# Side-chain swaps in a minibinder against a Leuconostoc peptidase C39 domain

The surface covered by the binder ran from an exposed loop, across the start of the adjoining helix, and onto neighbouring strands of the target, a peptidase C39 domain-containing protein from Leuconostoc. The binder was a minibinder of 86 residues. All structures and binding changes described here were computed predictions, not experimental observations.

Target sequence: MRQQTFQYIAQADEMGCGVAALAMVISYHGACPPLATLRQMTATGPDGTTAYQLLTAAKTLHFDTVALQANQTLFTQPDLPLPMIAHMRQLTGDYHYVVIYGRTAHTLDIADPDPSVGQIRLGITAFARLWTGVALLFTPTSETAR

Starting binder sequence: MSARERRRRESNRRLLEEFAEELKEAYGSERVEELFSSLFADYDSSEEDEEKAVEKAAEGLEEILRELGLPPEEAAAKAAALFYRG

In silico complex, binder last:
């Protein structure tokens, strides 16, 4: 059944943004393990989580994954799978993960795992200024589809 | 170099090892060990800051992946993904 709603999931701490971002993606498609289990599966540590660790965990949870180094023309693609994870360089110089779960021709609906930010809408150009170009795309395998 | 940078270098080094171990199943242990040996040596001996050391490691890894026969776009994405964290 295609009747789905996106659920916001906040990070448990500063190093948990990748885990929460992944949880939001997985939860959109079906059952998600508890955050503590997902944190273990991604091997999240005191320096956060790599994109490789997020993708590896998603594969064990029956997702096909794609990592792209892209620019904002990615958002002109008609079949871009959402929700997706974007890697951001914050104004502080720190790196961060956010979820893109919706879009229009000019804006993106963004769920930031940092609960002080939460869910916001940004223009694609404003988003691109903070975006590293890394996009992580997720499609459930045939087991989880339908 | 700060204690945090040292910890991140160690973490990245372990991820490179894990990734190399993954590749051995598909491409053979001897082949992969041979290709990664200079990458590890260069990374381990680098006195550059973490950001520069990571940039060079990612470039080296991309070259290794293309040498193993991965399409250029896949090689670039996999190399970048190993080091980008949040």

At the outset, the binder's first helix lay along the target's loop residues Pro46 and Asp47 and its helical residues Tyr52 and Gln53. The binder's fourth helix met the target's Ala51, Tyr52 and Ala67, and its C-terminal tail reached between the loop and the target's His87, Tyr97 and Val134. Each variant was made from, and compared with, the parent sequence, meaning the best design up to that point.

(1) Leu15Asn+Phe19Tyr altered the binder's first helix, where Leu15 rested against the target's Gln53 and Phe19 against its Tyr52. Introduced into the binder, the pair gave a greatly improved predicted affinity, and the variant became the parent sequence. Both new side chains lay against Tyr52. A small amide and a hydroxyl-bearing ring may have suited this partly polar surface better than purely hydrophobic groups, although the contribution of each could not be separated.

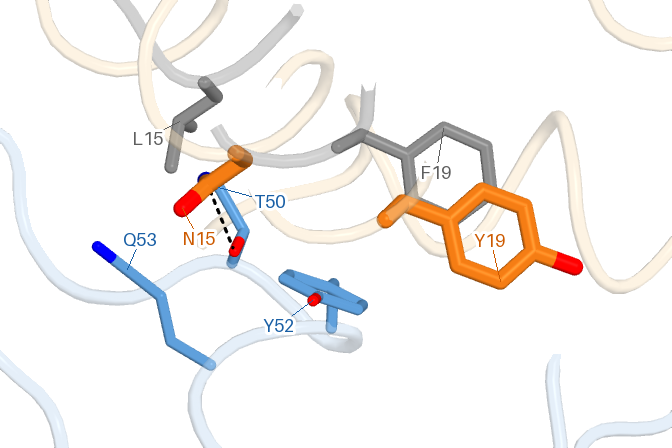
Leu15Asn+Phe19Tyr beside the target's Thr50, Tyr52 and Gln53, with old side chains in gray, new ones in orange and target residues in blue. These views use one predicted model apiece and draw its polar contacts as dashes; the text follows the consensus of the predictions, so the two can differ.

(2) Asn15Phe+Tyr19Leu replaced the same two residues, both in contact with the target's Tyr52. Once these swaps were introduced, the binder became a far weaker binder in the prediction. No reliable placement on the target emerged, so the new contacts were unknown. Added bulk at position 15 or loss of the ring at position 19 could have been responsible.

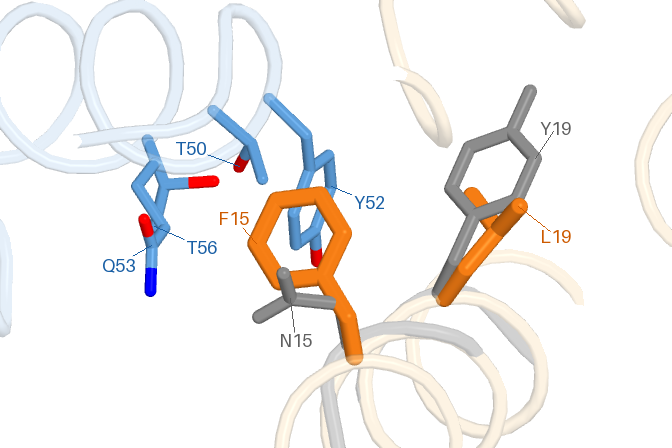
Asn15Phe+Tyr19Leu, laid onto the parent's pose, with the target's Thr50, Tyr52, Gln53 and Thr56.

(3) Glu18Arg+Leu82Arg changed residues in the first and fourth helices that each leaned on the target's Tyr52. Once this variant was adopted, the binder was predicted to bind much more loosely. Arg82 touched and hydrogen-bonded to Tyr52, but Arg18 found no lasting partner, and the binder's Asn15, Tyr19 and Glu22 all lost hold of that ring. A new salt bridge from the binder's Glu51 to the target's Arg89 apparently did not make up for the disengaged helix.

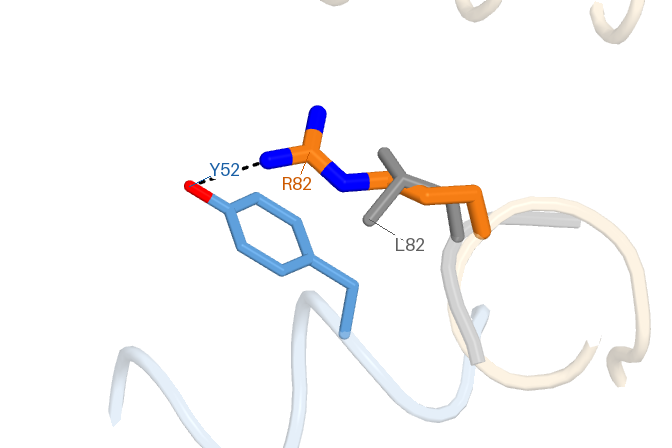
Leu82Arg beside the target's Tyr52.

(4) Leu82Val+Tyr84Pro involved Leu82, against the target's Tyr52, and the tail residue Tyr84, which lay on the target's His87 and Val134 and made backbone hydrogen bonds with its Ala51 and Tyr97. Introduced into the binder, these swaps left the predicted affinity severely compromised. Val82 only grazed the target's Thr50 and Tyr52, while Pro84 kept the old partners. The salt bridge to the target's Arg89 reappeared, but the binder's Arg7 lost the target's Pro46 and Asp47, and Arg8 no longer lay against Asp47. This distant loss suggested that the binder had shifted, perhaps because proline constrained the tail.

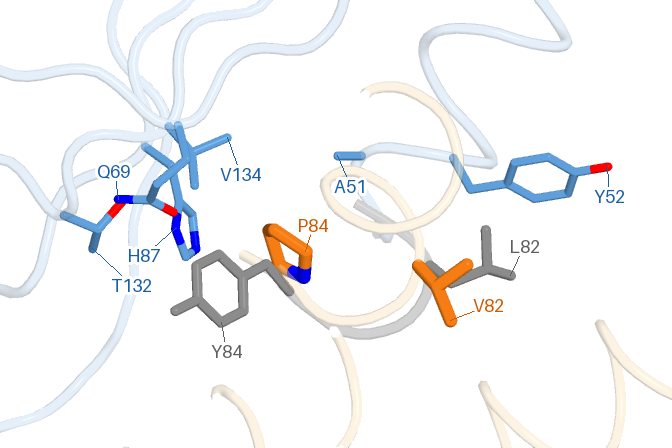
Leu82Val+Tyr84Pro with the target's Ala51, Tyr52, Gln69, His87 and Val134.

(5) Arg8Tyr+Glu18Ser fell in the first helix, where Arg8 formed a salt bridge with the target's Asp47 and Glu18 touched its Tyr52. Once the pair was introduced, the binder was modelled as a weaker binder. Tyr8 still lay against Asp47 but could not pair with its charge, while Ser18 stayed on Tyr52 and added a hydrogen bond. The missing salt bridge was a plausible cause, though it was not tested alone.

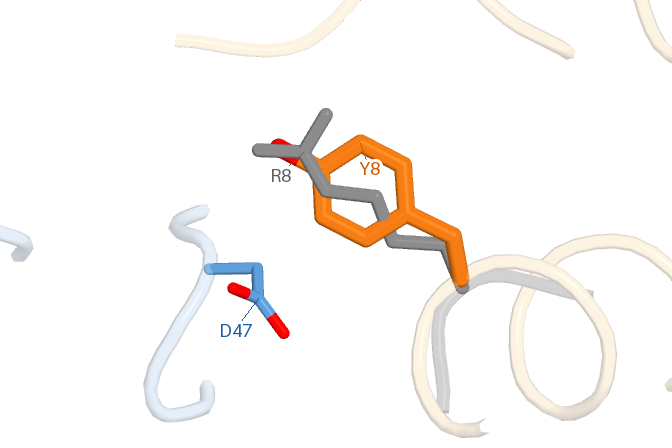
Arg8Tyr beside the target's Asp47.

(6) Tyr19Leu+Ala81Gly concerned Tyr19, which rested on the target's Tyr52, and Ala81 of the fourth helix, whose backbone hydrogen-bonded to the backbone of that residue. With this variant adopted, the binder was expected to hold the target far more loosely. Gly81 preserved the hydrogen bond, but Leu19 made no persistent contact. Leucine probably could not replace the broad aromatic face, and glycine may also have loosened the helix.

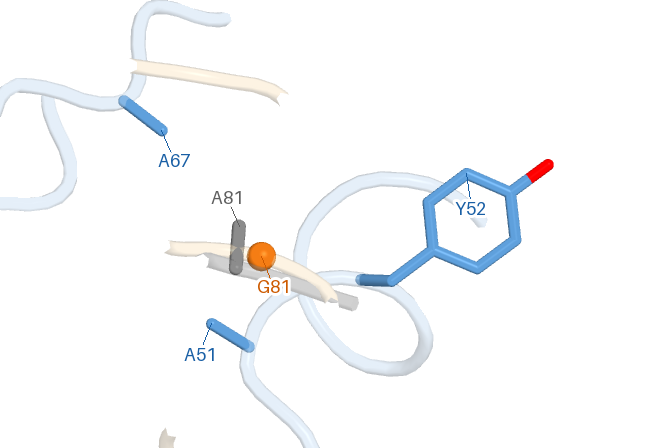
Ala81Gly with the target's Ala51, Tyr52 and Ala67.

(7) Arg85Tyr+Gly86Asn changed the tip of the tail. Arg85 lay along the target's Asp47 and Thr50 and hydrogen-bonded with its Asp47 backbone and His87, while Gly86 paired backbone to backbone with the target's Thr49. Introduced into the binder, the swaps sharply reduced the computed affinity. The complex could not be modelled with confidence. Removing a positive charge near Asp47, or adding a side chain at the terminus, might have dislodged the tail.

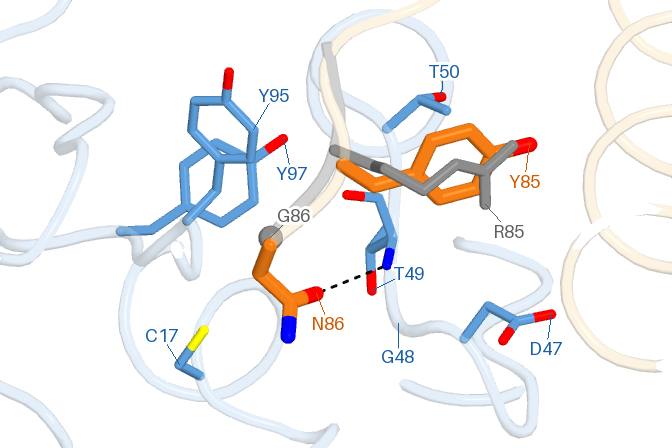
Arg85Tyr+Gly86Asn with the target's Cys17, Asp47, Thr49, Thr50, Tyr95 and Tyr97.

(8) Ala81Leu+Gly86Val enlarged two small residues whose backbones bonded to the target's Tyr52 and Thr49, respectively. Once they were introduced, the binder became a much weaker one by prediction. Its position on the target was again uncertain. Backbone hydrogen bonds require close approach, which larger side chains may have hindered.

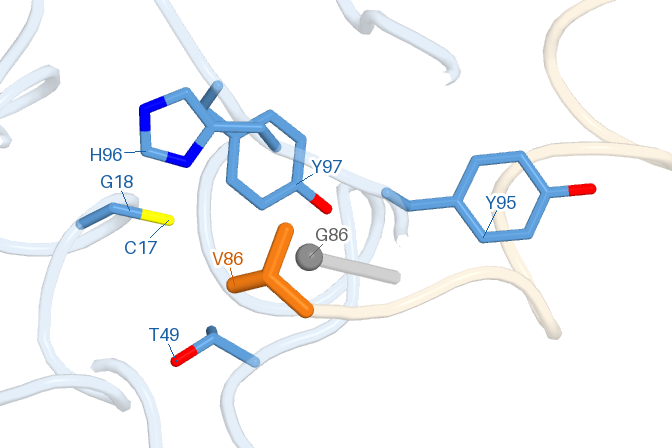
Gly86Val with the target's Cys17, Thr49, Tyr95, His96 and Tyr97.

(9) Tyr19Glu+Leu82Gln put polar side chains at two positions bordering the target's Tyr52. Once the variant was adopted, the modelled binder bound far more loosely. Gln82 remained against the ring, whereas Glu19 scarcely reached it. As with leucine, the receding contact suggested that position 19 needed a large, flat side chain, although a cost from Gln82 could not be excluded.

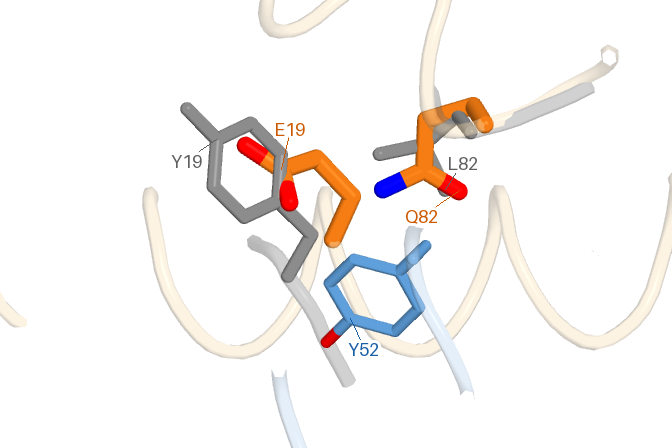
Tyr19Glu+Leu82Gln around the target's Tyr52.

(10) Arg7Val+Leu82Arg replaced Arg7, which touched the target's Pro46 and formed a salt bridge with its Asp47, and Leu82, beside its Tyr52. Introduced into the binder, the combination gave a heavily compromised predicted affinity. No dependable pose was obtained. Valine could not supply the salt bridge, and Arg82 had already appeared in an unfavourable pair, so either was a candidate cause.

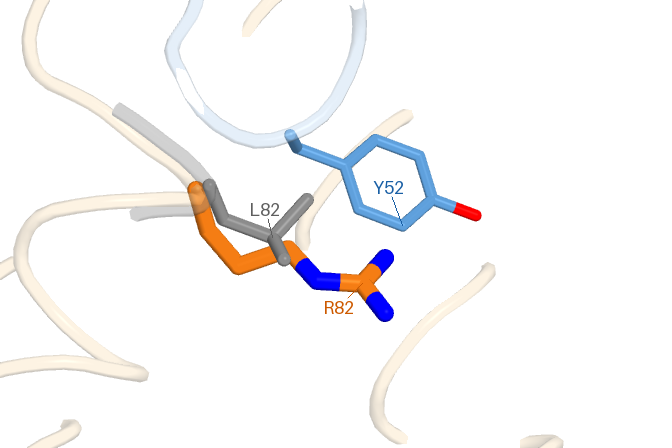
Leu82Arg with the target's Tyr52.

(11) Asn15His+Tyr19Phe made conservative changes to two first-helix residues touching the target's Tyr52. Once these were introduced, the binder was computed to be a far weaker binder. Both still met Tyr52, and His15 also touched and hydrogen-bonded to the target's Gln53. The contacts did not explain the loss. The starting design had likewise combined Phe19 with a residue 15 on Gln53, hinting that the tyrosine hydroxyl, the compact asparagine, or both mattered.

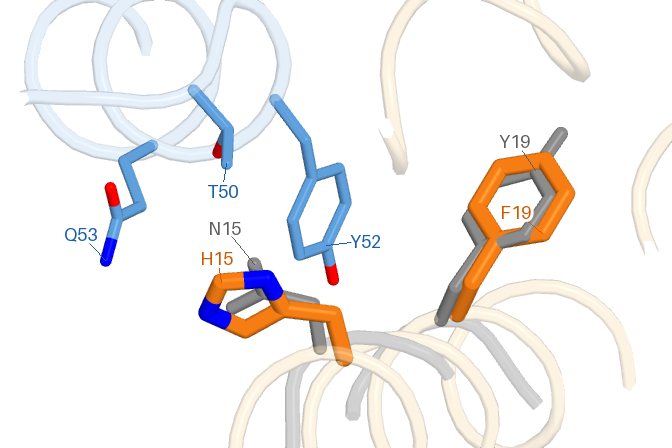
Asn15His+Tyr19Phe with the target's Thr50, Tyr52 and Gln53.

(12) Tyr84Phe+Gly86Val altered the tail, where Tyr84 engaged the target's Ala51, His87, Tyr97 and Val134, and Gly86 bonded to its Thr49 backbone. With the variant adopted, predicted binding became much looser. Val86 kept that bond and nestled against the target's Cys17, Tyr95, His96 and Tyr97, while the binder's Glu73 and Ala81 gained contacts with the target's Gln69 and Ala51. However, Phe84 retained only His87, and the binder's Arg85 lost its hydrogen bond to that histidine. Accommodating the valine may have pulled the rest of the tail out of position.

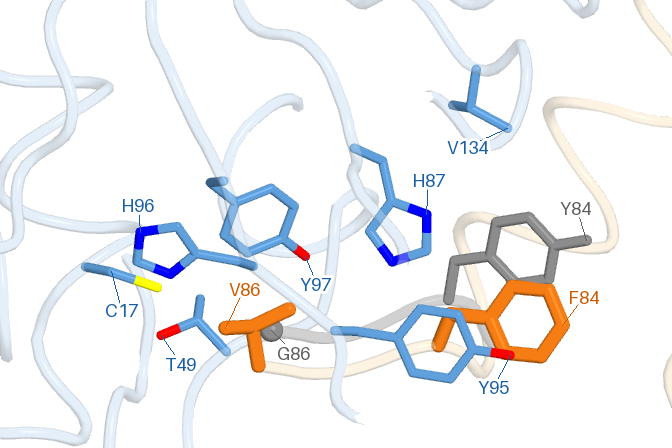
Tyr84Phe+Gly86Val with the target's Cys17, Thr49, His87, Tyr95, His96, Tyr97 and Val134.

(13) Tyr84Phe+Arg85Phe changed adjacent tail residues, the first lying on the target's His87 and Val134 and the second on its Asp47 and Thr50. Introduced into the binder, they greatly lowered the expected affinity. No trustworthy arrangement of the complex resulted. Losing both a hydroxyl and a positive charge may have left the tail too hydrophobic for its polar surroundings.

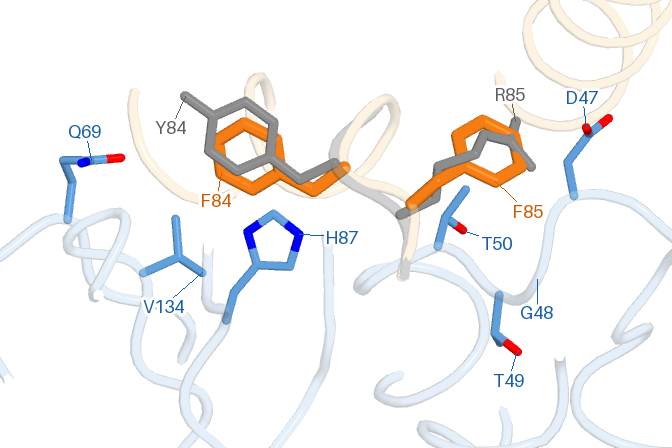
Tyr84Phe+Arg85Phe with the target's Asp47, Thr49, Thr50, Gln69, His87 and Val134.

(14) Arg7Lys+Glu22Lys affected Arg7, salt-bridged to the target's Asp47, and Glu22, which touched and hydrogen-bonded to its Tyr52. Once both lysines were introduced, the binder became a far weaker binder in the model. Each only brushed its former partner. Positive charge alone thus seemed insufficient to hold Asp47 in this variant, and Lys22 may have been repelled by the target's nearby Lys59.

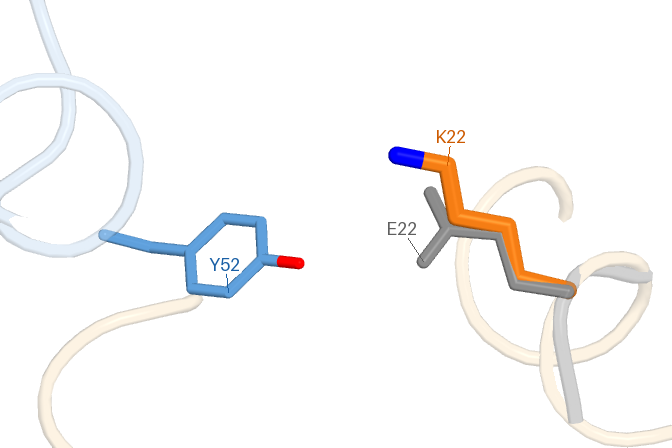
Glu22Lys with the target's Tyr52, the old binder being laid onto the new pose.

(15) Tyr19Arg+Arg85Met exchanged the ring on the target's Tyr52 and the tail arginine along its Asp47 and Thr50. Once this variant was adopted, the binder was predicted to attach much more loosely. Its pose was too uncertain to interpret. The result was consistent with a preference for tyrosine at 19 and arginine at 85, without distinguishing between them.

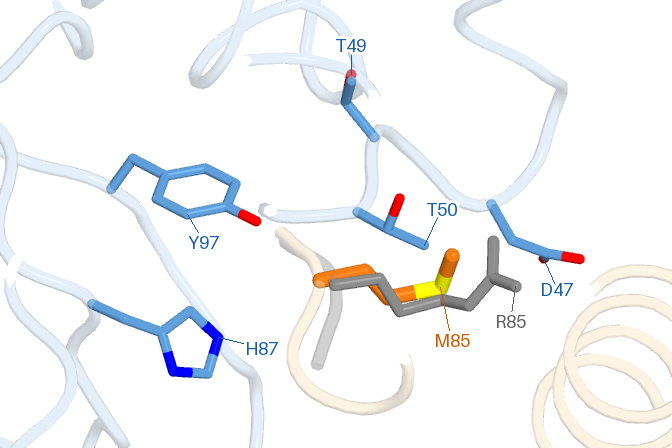
Arg85Met with the target's Asp47, Thr49, Thr50, His87 and Tyr97.

(16) Ala80Met+Ala81Asp lay in the fourth helix, where Ala80 skimmed the target's Gln69 and Ala81 bonded to its Tyr52 backbone. Introduced into the binder, the pair caused a large fall in predicted affinity. No convincing complex was found. Both swaps added bulk where the helix approached the target closely, and aspartate may also have forced a charge into the interface.

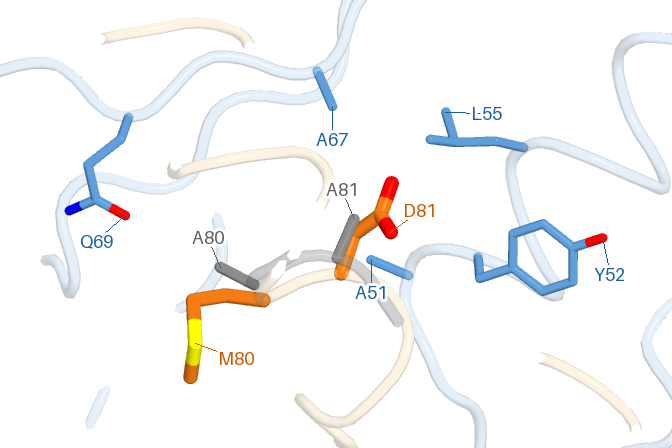
Ala80Met+Ala81Asp with the target's Ala51, Tyr52, Leu55, Ala67 and Gln69.

(17) Ala77Gly+Leu82Val shortened two fourth-helix side chains, Ala77 against the target's strand residues Ala67, Leu68 and Gln69, and Leu82 against its Tyr52. Once the swaps were introduced, the binder became a tighter binder in the prediction, and both were carried forward. Gly77 and Val82 made only glancing contacts, and the binder's Tyr84 lost its hydrogen bond to the target's Tyr97. However, the binder's Glu73 gained a backbone hydrogen bond with the target's Gln69, and Glu74 settled on its Val66 and Leu68. The smaller side chains probably let the helix seat better along the strand. The result also pointed to Pro84 as the likelier liability in variant 4, which shared Val82.

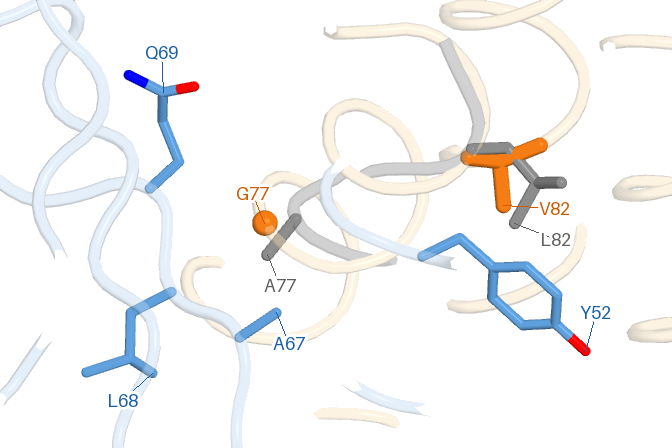
Ala77Gly+Leu82Val with the target's Tyr52, Ala67, Leu68 and Gln69.

The best design overall carried Leu15Asn+Phe19Tyr+Ala77Gly+Leu82Val. It was predicted to bind far better than the starting design, with a confidently modelled interface.

Final binder sequence: MSARERRRRESNRRNLEEYAEELKEAYGSERVEELFSSLFADYDSSEEDEEKAVEKAAEGLEEILRELGLPPEEAAGKAAAVFYRG

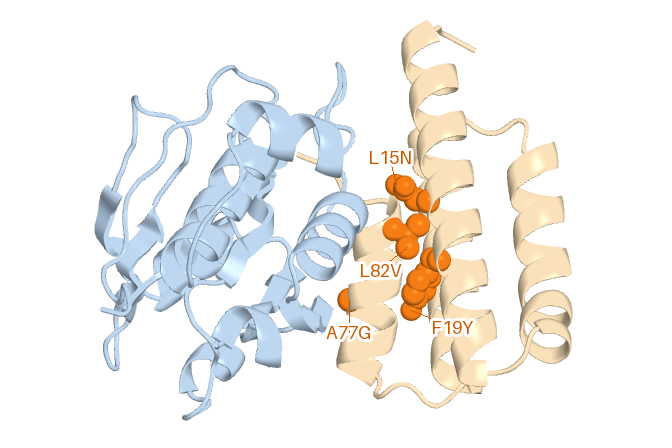
The whole final complex, with the target in pale blue, the binder in pale orange and side chains that differ from the start as orange spheres.

Because the swaps came in pairs, preferences at single positions remained inferences. The predictions favoured a binder that surrounded the target's Tyr52, using a compact polar Asn15, an aromatic Tyr19, and glutamates at 18 and 22. In the final model, Asn15 also hydrogen-bonded to the target's Thr50, and Glu22 formed a salt bridge with its Lys59. The target's Asp47 was best served by arginines at binder positions 7, 8 and 85. Along the fourth helix, the predictions favoured small residues, namely Gly77, Ala80, Ala81 and Val82, leaving room for Glu73 and Glu74 to meet the target's strand. The tail did best with Tyr84 on the target's His87 and Val134, and with Gly86 bonded to the backbone of its Thr49. The changes to avoid, according to the predictions, were loss of Tyr19 or the arginines, positive charges around the target's Tyr52, bulk at binder positions 15, 80, 81 or 86, and any disturbance of the tail's backbone hydrogen bonds with the target's Thr49, Ala51 and His87.